Substitutions in a nanobody against a phosphoesterase

The surface covered by this nanobody combines helix, loop and strand, with charged side chains beside hydrophobic ones. It belongs to a phosphoesterase from Actinomycetota, possibly shown as a single domain.

Target sequence: MRIGVISDTHVKTEEDLDRLTEIVHCHFKEINIILHSGDMVDLRVLEVLKDVAKTVAVRGNMDFPDTKKVLPEKIVVEVGGCKIGMMHGWGSPVDLPQRVRREFSDVDCIVFGHSHSFYNQVIDNVLLFNPGSAMDRAFTGQNSLGFLDIDESTDKNCGSISGKIVKI

Starting nanobody: QVQLQESGGGLVQPGGSLRLSCTASESISSLDVVGWYRQISGKERELVARINIPSGHTDYSDSVKGRFTITRDNTKNTVYLQMNSLKRGDTAVYYCNALIFAGGKLYNIWGQGTQVTVSS

This is the structural model for those sequences.
């Protein structure tokens, strides 16, 4: 099972949407589901992603009011026996992974965003994963997206989950 | 629970054609993704082709592009794999797969497989 993970797309113009379309079609091949961890900002980002794969998303702090109405702040999904918490995150990037870790119990992985900095480390036996920002040019010198790979165990529990950051 | 039944496998000569069928026990329109995978003897199962049901978007592995076509018929609850210009390297067990996201969980459903053998 392979999950495409993308965040902080900040699409505002038609040119941004076209660029996102190119990124997604180039990188999200042979994936089972897409997770977007917030700050789209245009809801049409969901249309681009859903064209490729089933998409689950949470709202970010910069999302438009109409986007915020249709997206949850927080969700848990189950893929290949693994439980994955999702939320955007908030406040200072300092200790953001640790703060986000405390927002979930009984999960194998947490996907977040907000800082525009990729992150791929285990905290308290839970994989913390931030794919970085796919399109921000103002606050990061490196755009990125990610994958989560899941090996389902023979007893239908989470066998393993690992992350990969892809610099774009 | 959704069940998938493959059919249309068999023996064919190189350069020949086959059409595989995958019939779902529920409406195709309720599925998120339907695909064909294959397992060549001694290798891991690999993607061949898939269709995103809501959008109609299709993906193919590089090894089958231009030769295989995935299509659907909603009135028959069936997804097809048209396989043209078959090669010996296409010999494998072909599996239908469906993905359904419901209740916060991604269900990954497999058929039993159908054998395709390409030999002279």
């Amino acid at each position: 099972m392979r999950i495409g993970v993308i965040s902080d797309t900040h699409v505002k113009t038609e040119e941004d949407l076209d660029r996102l379309t190119e990124i997604v079609h180039c990188h999200f091949k042979e994936i089972n589901i897409i997770l977007h961890s917030g700050d789209m900002v245009d809801l049409r980002v969901l249309e681009v992603l859903k064209d490729v794969a089933k998409t689950v998303a949470v709202r970010g702090n910069m999302d438009f009011p109409d986007t915020k109405k249709v997206l949850p702040e927080k969700i848990v999904v189950e893929v290949g026996g693994c439980k994955i918490g999702m939320m955007h995150g908030w406040g200072s990037p300092v200790d953001l992974p640790q703060r986000v870790r405390r927002e979930f119990s009984d999960v194998d992985c947490i996907v977040f965003g907000h800082s525009h900095s990729f992150y791929n480390q285990v905290i308290d036996n839970v994989l913390l994963f931030n794919p970085g920002s796919a399109m921000d040019r103002a606050f990061t010198g490196q755009n990125s997206l990610g994958f989560l790979d899941i090996d389902e165990s023979t007893d239908k529990n989470c066998g393993s989950i690992s992350g990969k950051i892809v610099k774009i | 629970q959704v069940q998938l039944q493959e059919s249309g496998g068999g023996l064919v000569q190189p350069g020949g054609s086959l059409r595989l069928s995958c019939t779902a026990s529920e409406s195709i329109s309720s599925l998120d993704v339907v695909g064909w995978y294959r397992q060549i003897s001694g290798k891991e199962r690999e993607l061949v082709a898939r269709i995103n049901i809501p959008s109609g978007h299709t993906d193919y592995s590089d090894s089958v592009k231009g030769r295989f076509t995935i299509t659907r018929d909603n009135t028959k609850n069936t997804v097809y794999l048209q396989m043209n210009s078959l090669k010996r390297g296409d010999t494998a067990v072909y599996y239908c797969n469906a993905l359904i996201f419901a209740g916060g969980k991604l269900y990954n459903i497999w058929g039993q497989g159908t054998q395709v053998t390409v030999s002279s």

Numbering runs sequentially along each chain rather than by an antibody scheme. The nanobody's CDR2 loop lies against the target's E30, I31, K50 and D51, while CDR3 spans the target's M1, N32, I33, K54, V56 and V77 to V79. All structures here are modeled, and every verdict on binding is a prediction drawn from them, not a measurement.

Each candidate is compared with the parent, the best design so far, which is kept unless a replacement is stated. Substituted positions are always the binder's.

1. What follows from D to F at position 32 in CDR1, with G to L at position 104 in CDR3? Result: The pair is predicted to be strongly deleterious. In the parent, D32 rests against target K54, and G104 makes a backbone hydrogen bond with target E78. The candidate has no reliable placement. Glycine's backbone freedom may matter, but either substitution could be responsible.

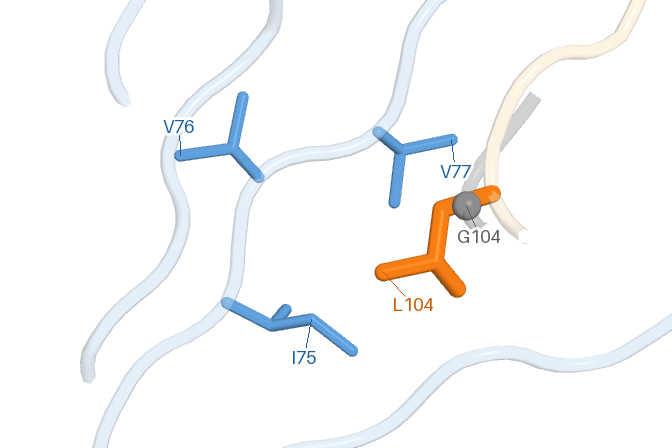
G to L at position 104 beside target I75, V76 and V77, with the old residue gray, the new orange and the target's residues blue. In every panel, a dashed line is a polar contact in that particular model; the text follows the consensus of the predictions, so the two can differ.

2. How does F to I at position 101 in CDR3 fare? Result: It is far inferior by the score. The phenylalanine ring lies across target I33, K54, V56 and V77, whereas the isoleucine version cannot be docked with confidence. Isoleucine is also hydrophobic, so its branching next to the backbone may be the difficulty.

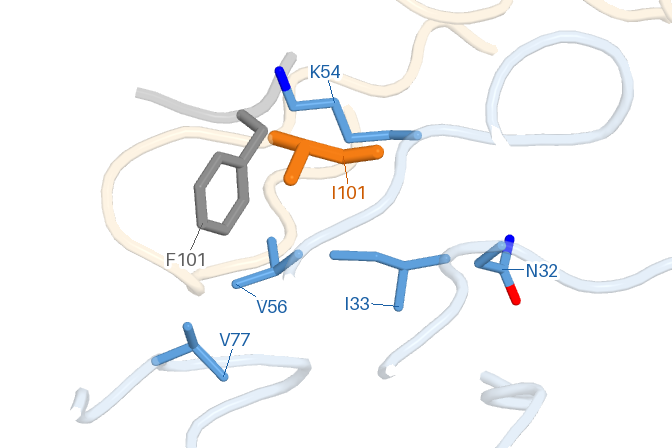
F to I at position 101, overlaid on the parent's pose near target I33, K54, V56 and V77.

3. What happens in CDR2 with R to I at position 50 and N to D at position 52? Result: The calculation heavily disfavors them. R50 contacts target E30 and hydrogen-bonds to the target's I31 backbone, while N52 bonds to its K50 backbone. Neither new side chain normally donates hydrogen bonds, which may explain why no dependable pose emerges.

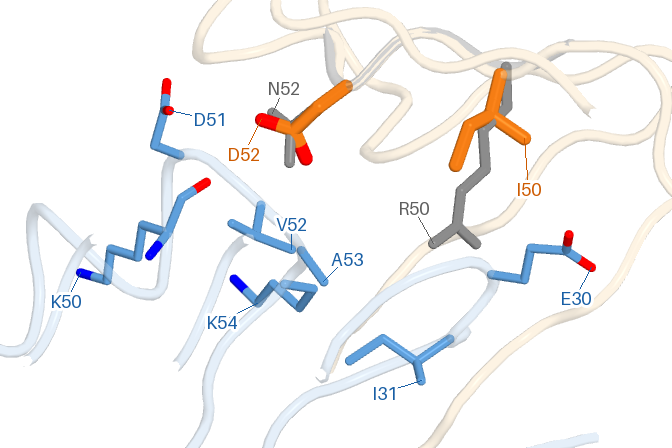
R to I at position 50 and N to D at position 52, overlaid on the parent's pose near target E30, I31, K50 and D51.

4. What is the effect of H to Q at position 57 in CDR2, with N to V at position 108 in CDR3? Result: Together they are predicted to be very harmful. H57 touches target D51, and N108 touches target M1. The candidate's position is uncertain, and these modest contacts do not explain so large a drop.

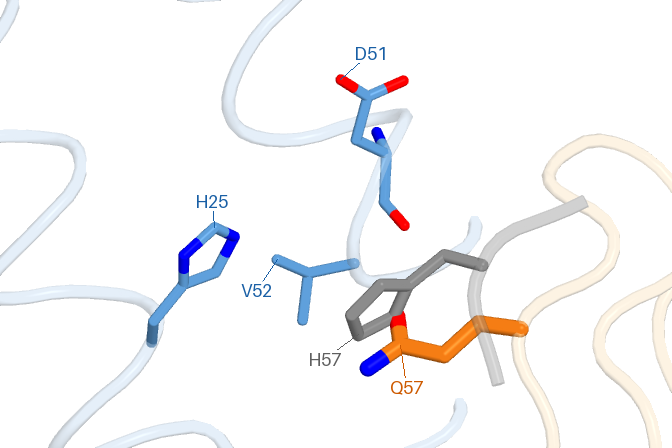
H to Q at position 57, near target H25, D51 and V52.

5. How does K to N at position 105 in CDR3 compare? Result: The candidate is greatly inferior by the score. K105 lies along target E78 and forms a salt bridge with it. With asparagine, the model finds no convincing complex, perhaps because a short, neutral side chain complements that glutamate poorly.

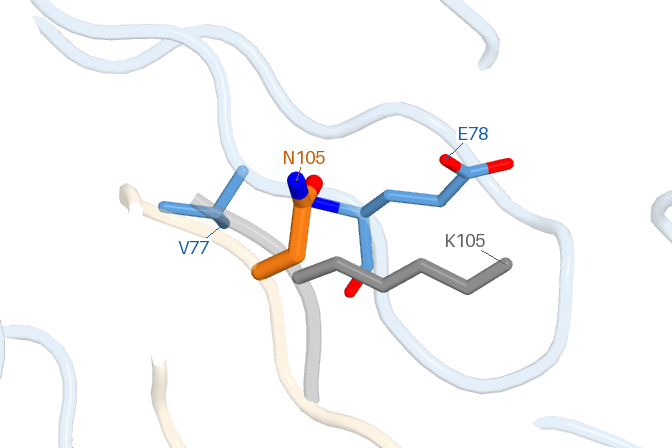
K to N at position 105, beside target V77 and E78.

6. What if K to N at position 105 is combined with G to N at position 104? Result: This is strongly disfavored by the calculation. Both original residues engage target E78, and the candidate has no trustworthy pose. The substitution at 105 is damaging by itself, so little can be inferred about 104.

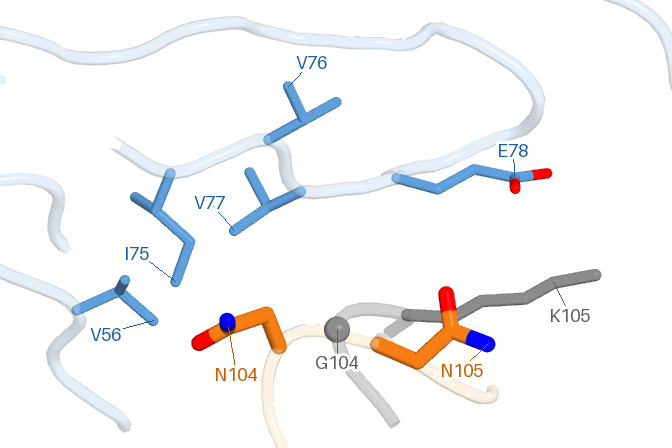
G to N at position 104 and K to N at position 105, overlaid on the parent's pose near target V76, V77 and E78.

7. What does F to Y at position 101 do? Result: It is predicted to be neutral. Tyrosine covers the same target residues, I33, K54, V56 and V77. The ring seems to do the work, with the hydroxyl accommodated at no clear gain.

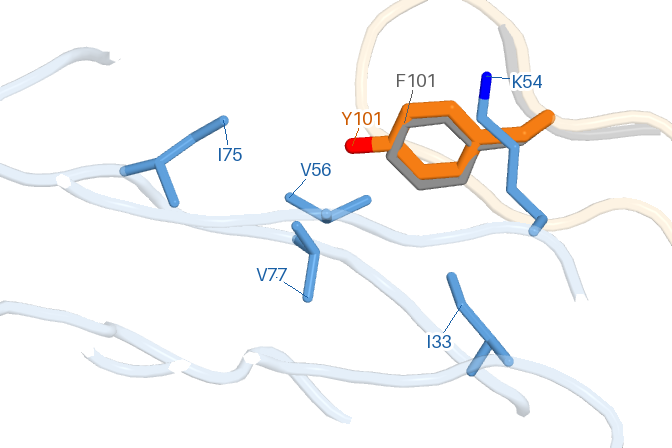
F to Y at position 101, among target I33, K54, V56 and V77.

8. What about F to L at position 101? Result: The candidate is superior by the score and becomes the parent. Of the ring's four partners, leucine keeps only target K54. Elsewhere, binder D32 gains a salt bridge to K54, and binder V33 and R50 engage target N32. The K105 salt bridge, one S55 hydrogen bond to target D51 and the N108 contact with target M1 are lost. Any benefit probably comes from this rearrangement, since local packing diminishes.

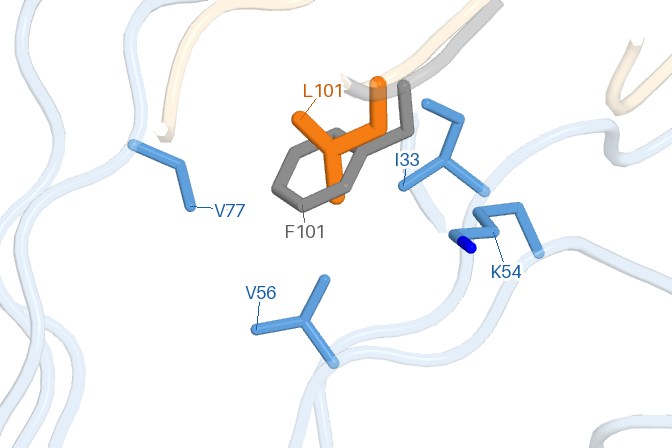
F to L at position 101, among target I33, K54, V56 and V77.

9. What comes of G to R at position 104 with K to R at position 105? Result: The calculation rates the pair as sharply disfavored. The parent meets target E78 through the G104 backbone and the K105 side chain, but the candidate cannot be placed reliably. Positive charge near a glutamate is apparently not enough, and two bulky arginines may distort the loop.

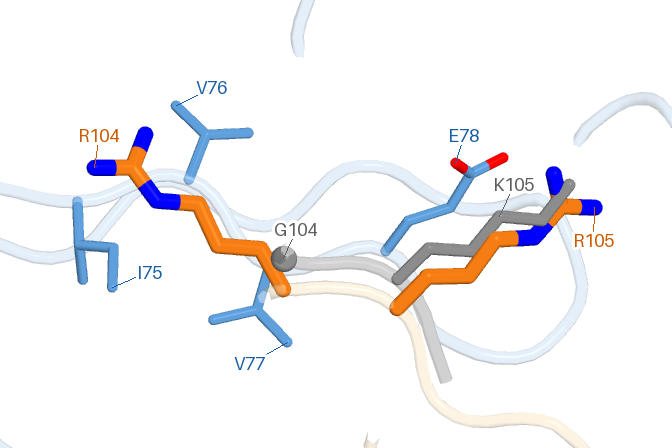
G to R at position 104 and K to R at position 105, near target V76, V77 and E78.

10. How do S to Y at position 55 in CDR2 and L to H at position 106 in CDR3 perform? Result: They are predicted to be highly deleterious. S55 hydrogen-bonds to the target's D51 backbone. L106 nestles against target M1, I33 and V79 and pairs backbones with E78. No credible pose remains, possibly from crowding at 55 or polarity in the hydrophobic patch at 106.

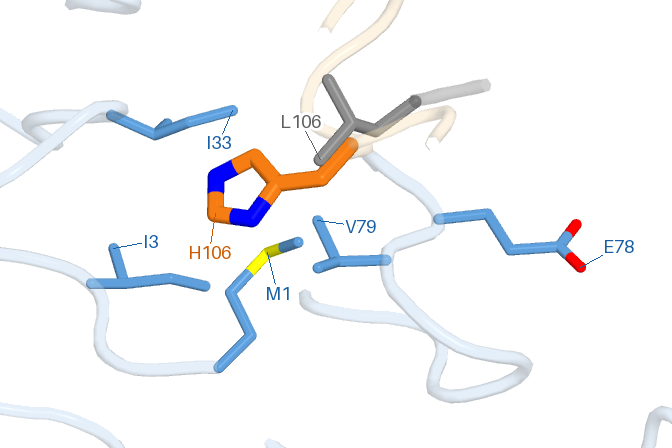
L to H at position 106, overlaid on the parent's pose near target M1, I33, E78 and V79.

11. What is the outcome of L to V at position 101? Result: By the score, it is much inferior. Leucine reaches target K54, while the valine version has no well-defined placement. Valine and isoleucine both branch at the beta carbon, unlike the three residues tolerated here, which suggests a shape requirement.

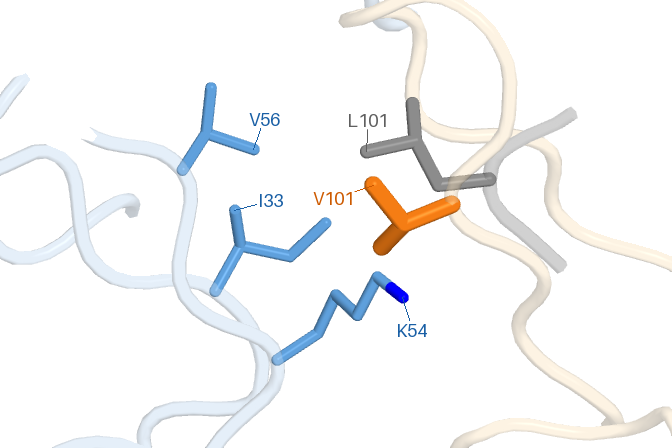
L to V at position 101, overlaid on the parent's pose near target I33, K54 and V56.

12. What do N to I at position 52 and H to D at position 57 do in CDR2? Result: The pair is predicted to be harmless, though no improvement. I52 still touches target V52 but gives up hydrogen bonds to the target's K50 and D51 backbones. Position 57 trades target V52 for the like-charged D51. New contacts, binder Y37 with target N32 and binder N108 with target M1, may offset these and other losses.

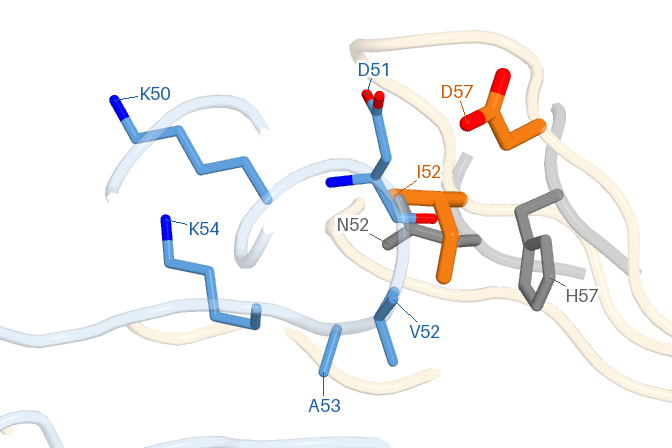
N to I at position 52 and H to D at position 57, near target K50, D51 and V52.

13. How does CDR3 respond to L to N at position 99 with N to S at position 108? Result: The calculation favors this candidate, which becomes the parent. L99 leans on target M1 and N32, and N108 hydrogen-bonds to target E152. Both replacements instead hydrogen-bond to N32, whose amide suits polar partners. The binder also shifts, and its R50 lets go of target E30 and N32. Neither substitution can be credited alone.

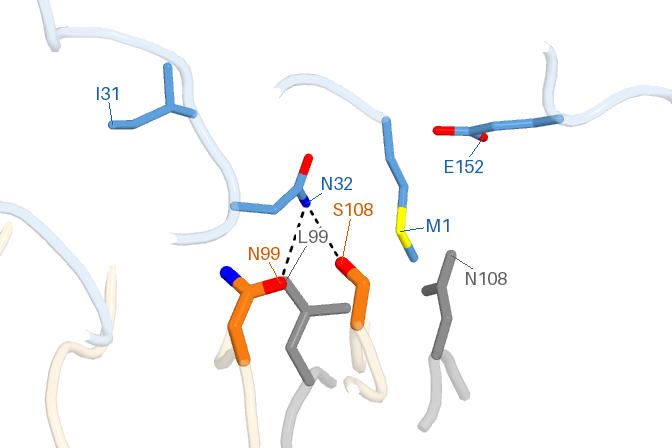
L to N at position 99 and N to S at position 108, near target M1, N32 and E152.

14. What follows from V to A at position 33 in CDR1, with L to F at position 101? Result: The combination is predicted to be beneficial and is carried forward. Alanine drops valine's contacts with target V52 and A53, while phenylalanine adds target I33 and V56 to leucine's K54 and V77. As the pose shifts, binder R50 bonds to the target's I31 and N32 backbones and binder N52 to its D51 backbone, though D32 loses its salt bridge. The smaller residue at 33 may allow a better seat, but it is not tested separately.

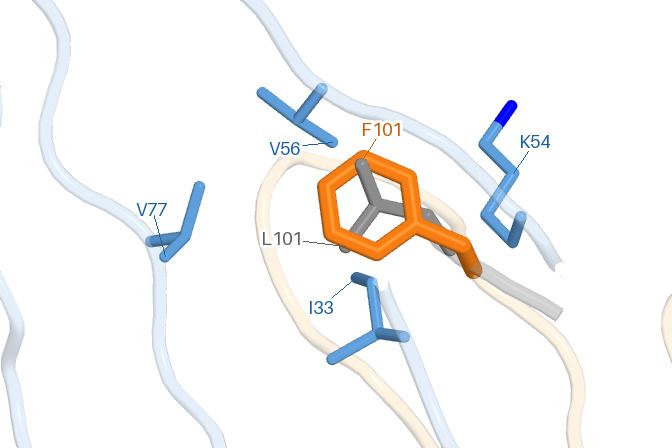
L to F at position 101, among target I33, K54, V56 and V77.

15. What is the effect of N to S at position 52 with S to D at position 108? Result: The prediction is that they are severely harmful. N52 bonds to the target's K50 and D51 backbones, and S108 now only grazes target M1. The candidate yields no secure pose. Since isoleucine at 52 is tolerated in candidate 12, lost hydrogen bonds alone are a doubtful explanation.

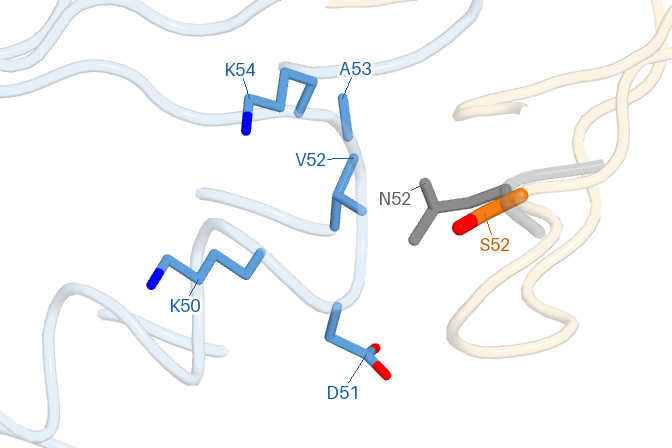
N to S at position 52, overlaid on the parent's pose near target K50, D51 and V52.

16. How do D to V at position 32 and L to Y at position 106 compare with the parent? Result: They are far inferior by the score. V32 still touches target K54, and Y106 keeps leucine's contacts while adding target M1 and a hydrogen bond to the N32 backbone. However, binder R50 and N99 lose their bonds to N32. The larger ring may displace them, or the missing charge beside K54 may matter.

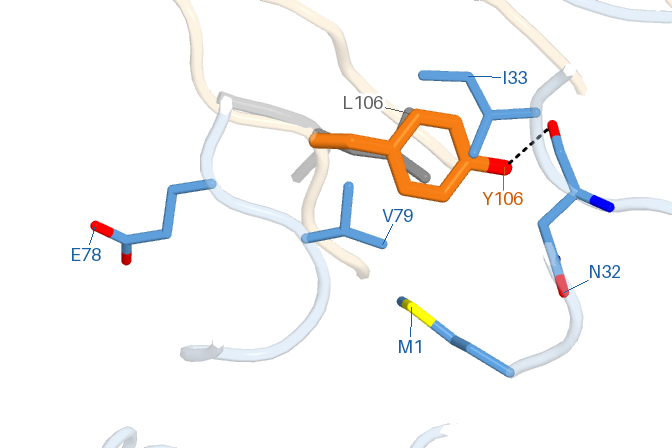
L to Y at position 106, among target M1, N32, I33, E78 and V79.

17. What does S to T at position 55 in CDR2 do? Result: The calculation neither favors nor disfavors it. Threonine, like serine, sits against target D51 and hydrogen-bonds to its backbone, so the extra methyl group appears to fit without helping.

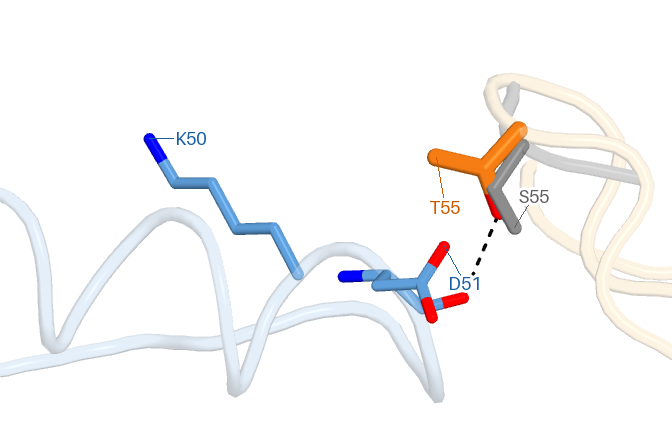
S to T at position 55, beside target K50 and D51.

The best design overall is candidate 14, predicted to be far superior to the start, with a confidently modeled interface. It carries V to A at position 33, L to N at position 99 and N to S at position 108, with position 101 back at phenylalanine.

Final nanobody: QVQLQESGGGLVQPGGSLRLSCTASESISSLDAVGWYRQISGKERELVARINIPSGHTDYSDSVKGRFTITRDNTKNTVYLQMNSLKRGDTAVYYCNANIFAGGKLYSIWGQGTQVTVSS

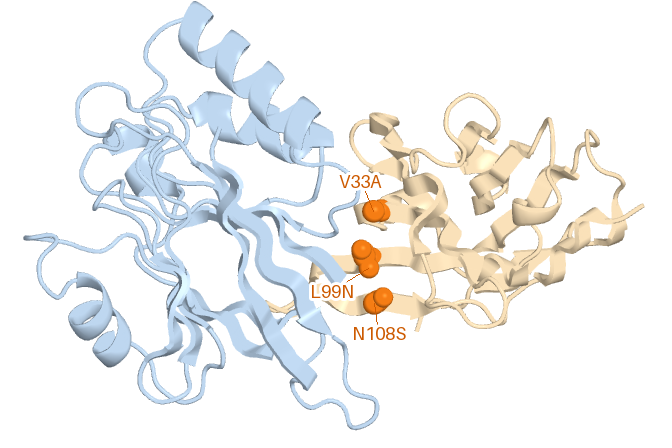
The final complex, with the target pale blue, the binder pale orange and side chains that differ from the start as orange spheres.

For this target, the predictions favor a CDR3 that covers the hydrophobic strand surface and pairs with the backbone of E78. Binder position 101 suits an aromatic ring over target I33, K54, V56 and V77, or leucine in some settings. Lysine at 105 complements target E78, although its salt bridge is not always present. Glycine at 104 and leucine at 106 are worth keeping, with the caveat that they are only replaced in pairs.

Along the polar edge, the favored design hydrogen-bonds to the target's backbone through R50, N52 and a small hydroxyl-bearing residue at 55, and meets target N32 with N99. It also has small residues at 33 and 108, and aspartate at 32 beside target K54. The predictions argue most clearly against beta-branched residues at 101 and asparagine at 105, and more tentatively against added bulk at 32, 55, 104 and 106.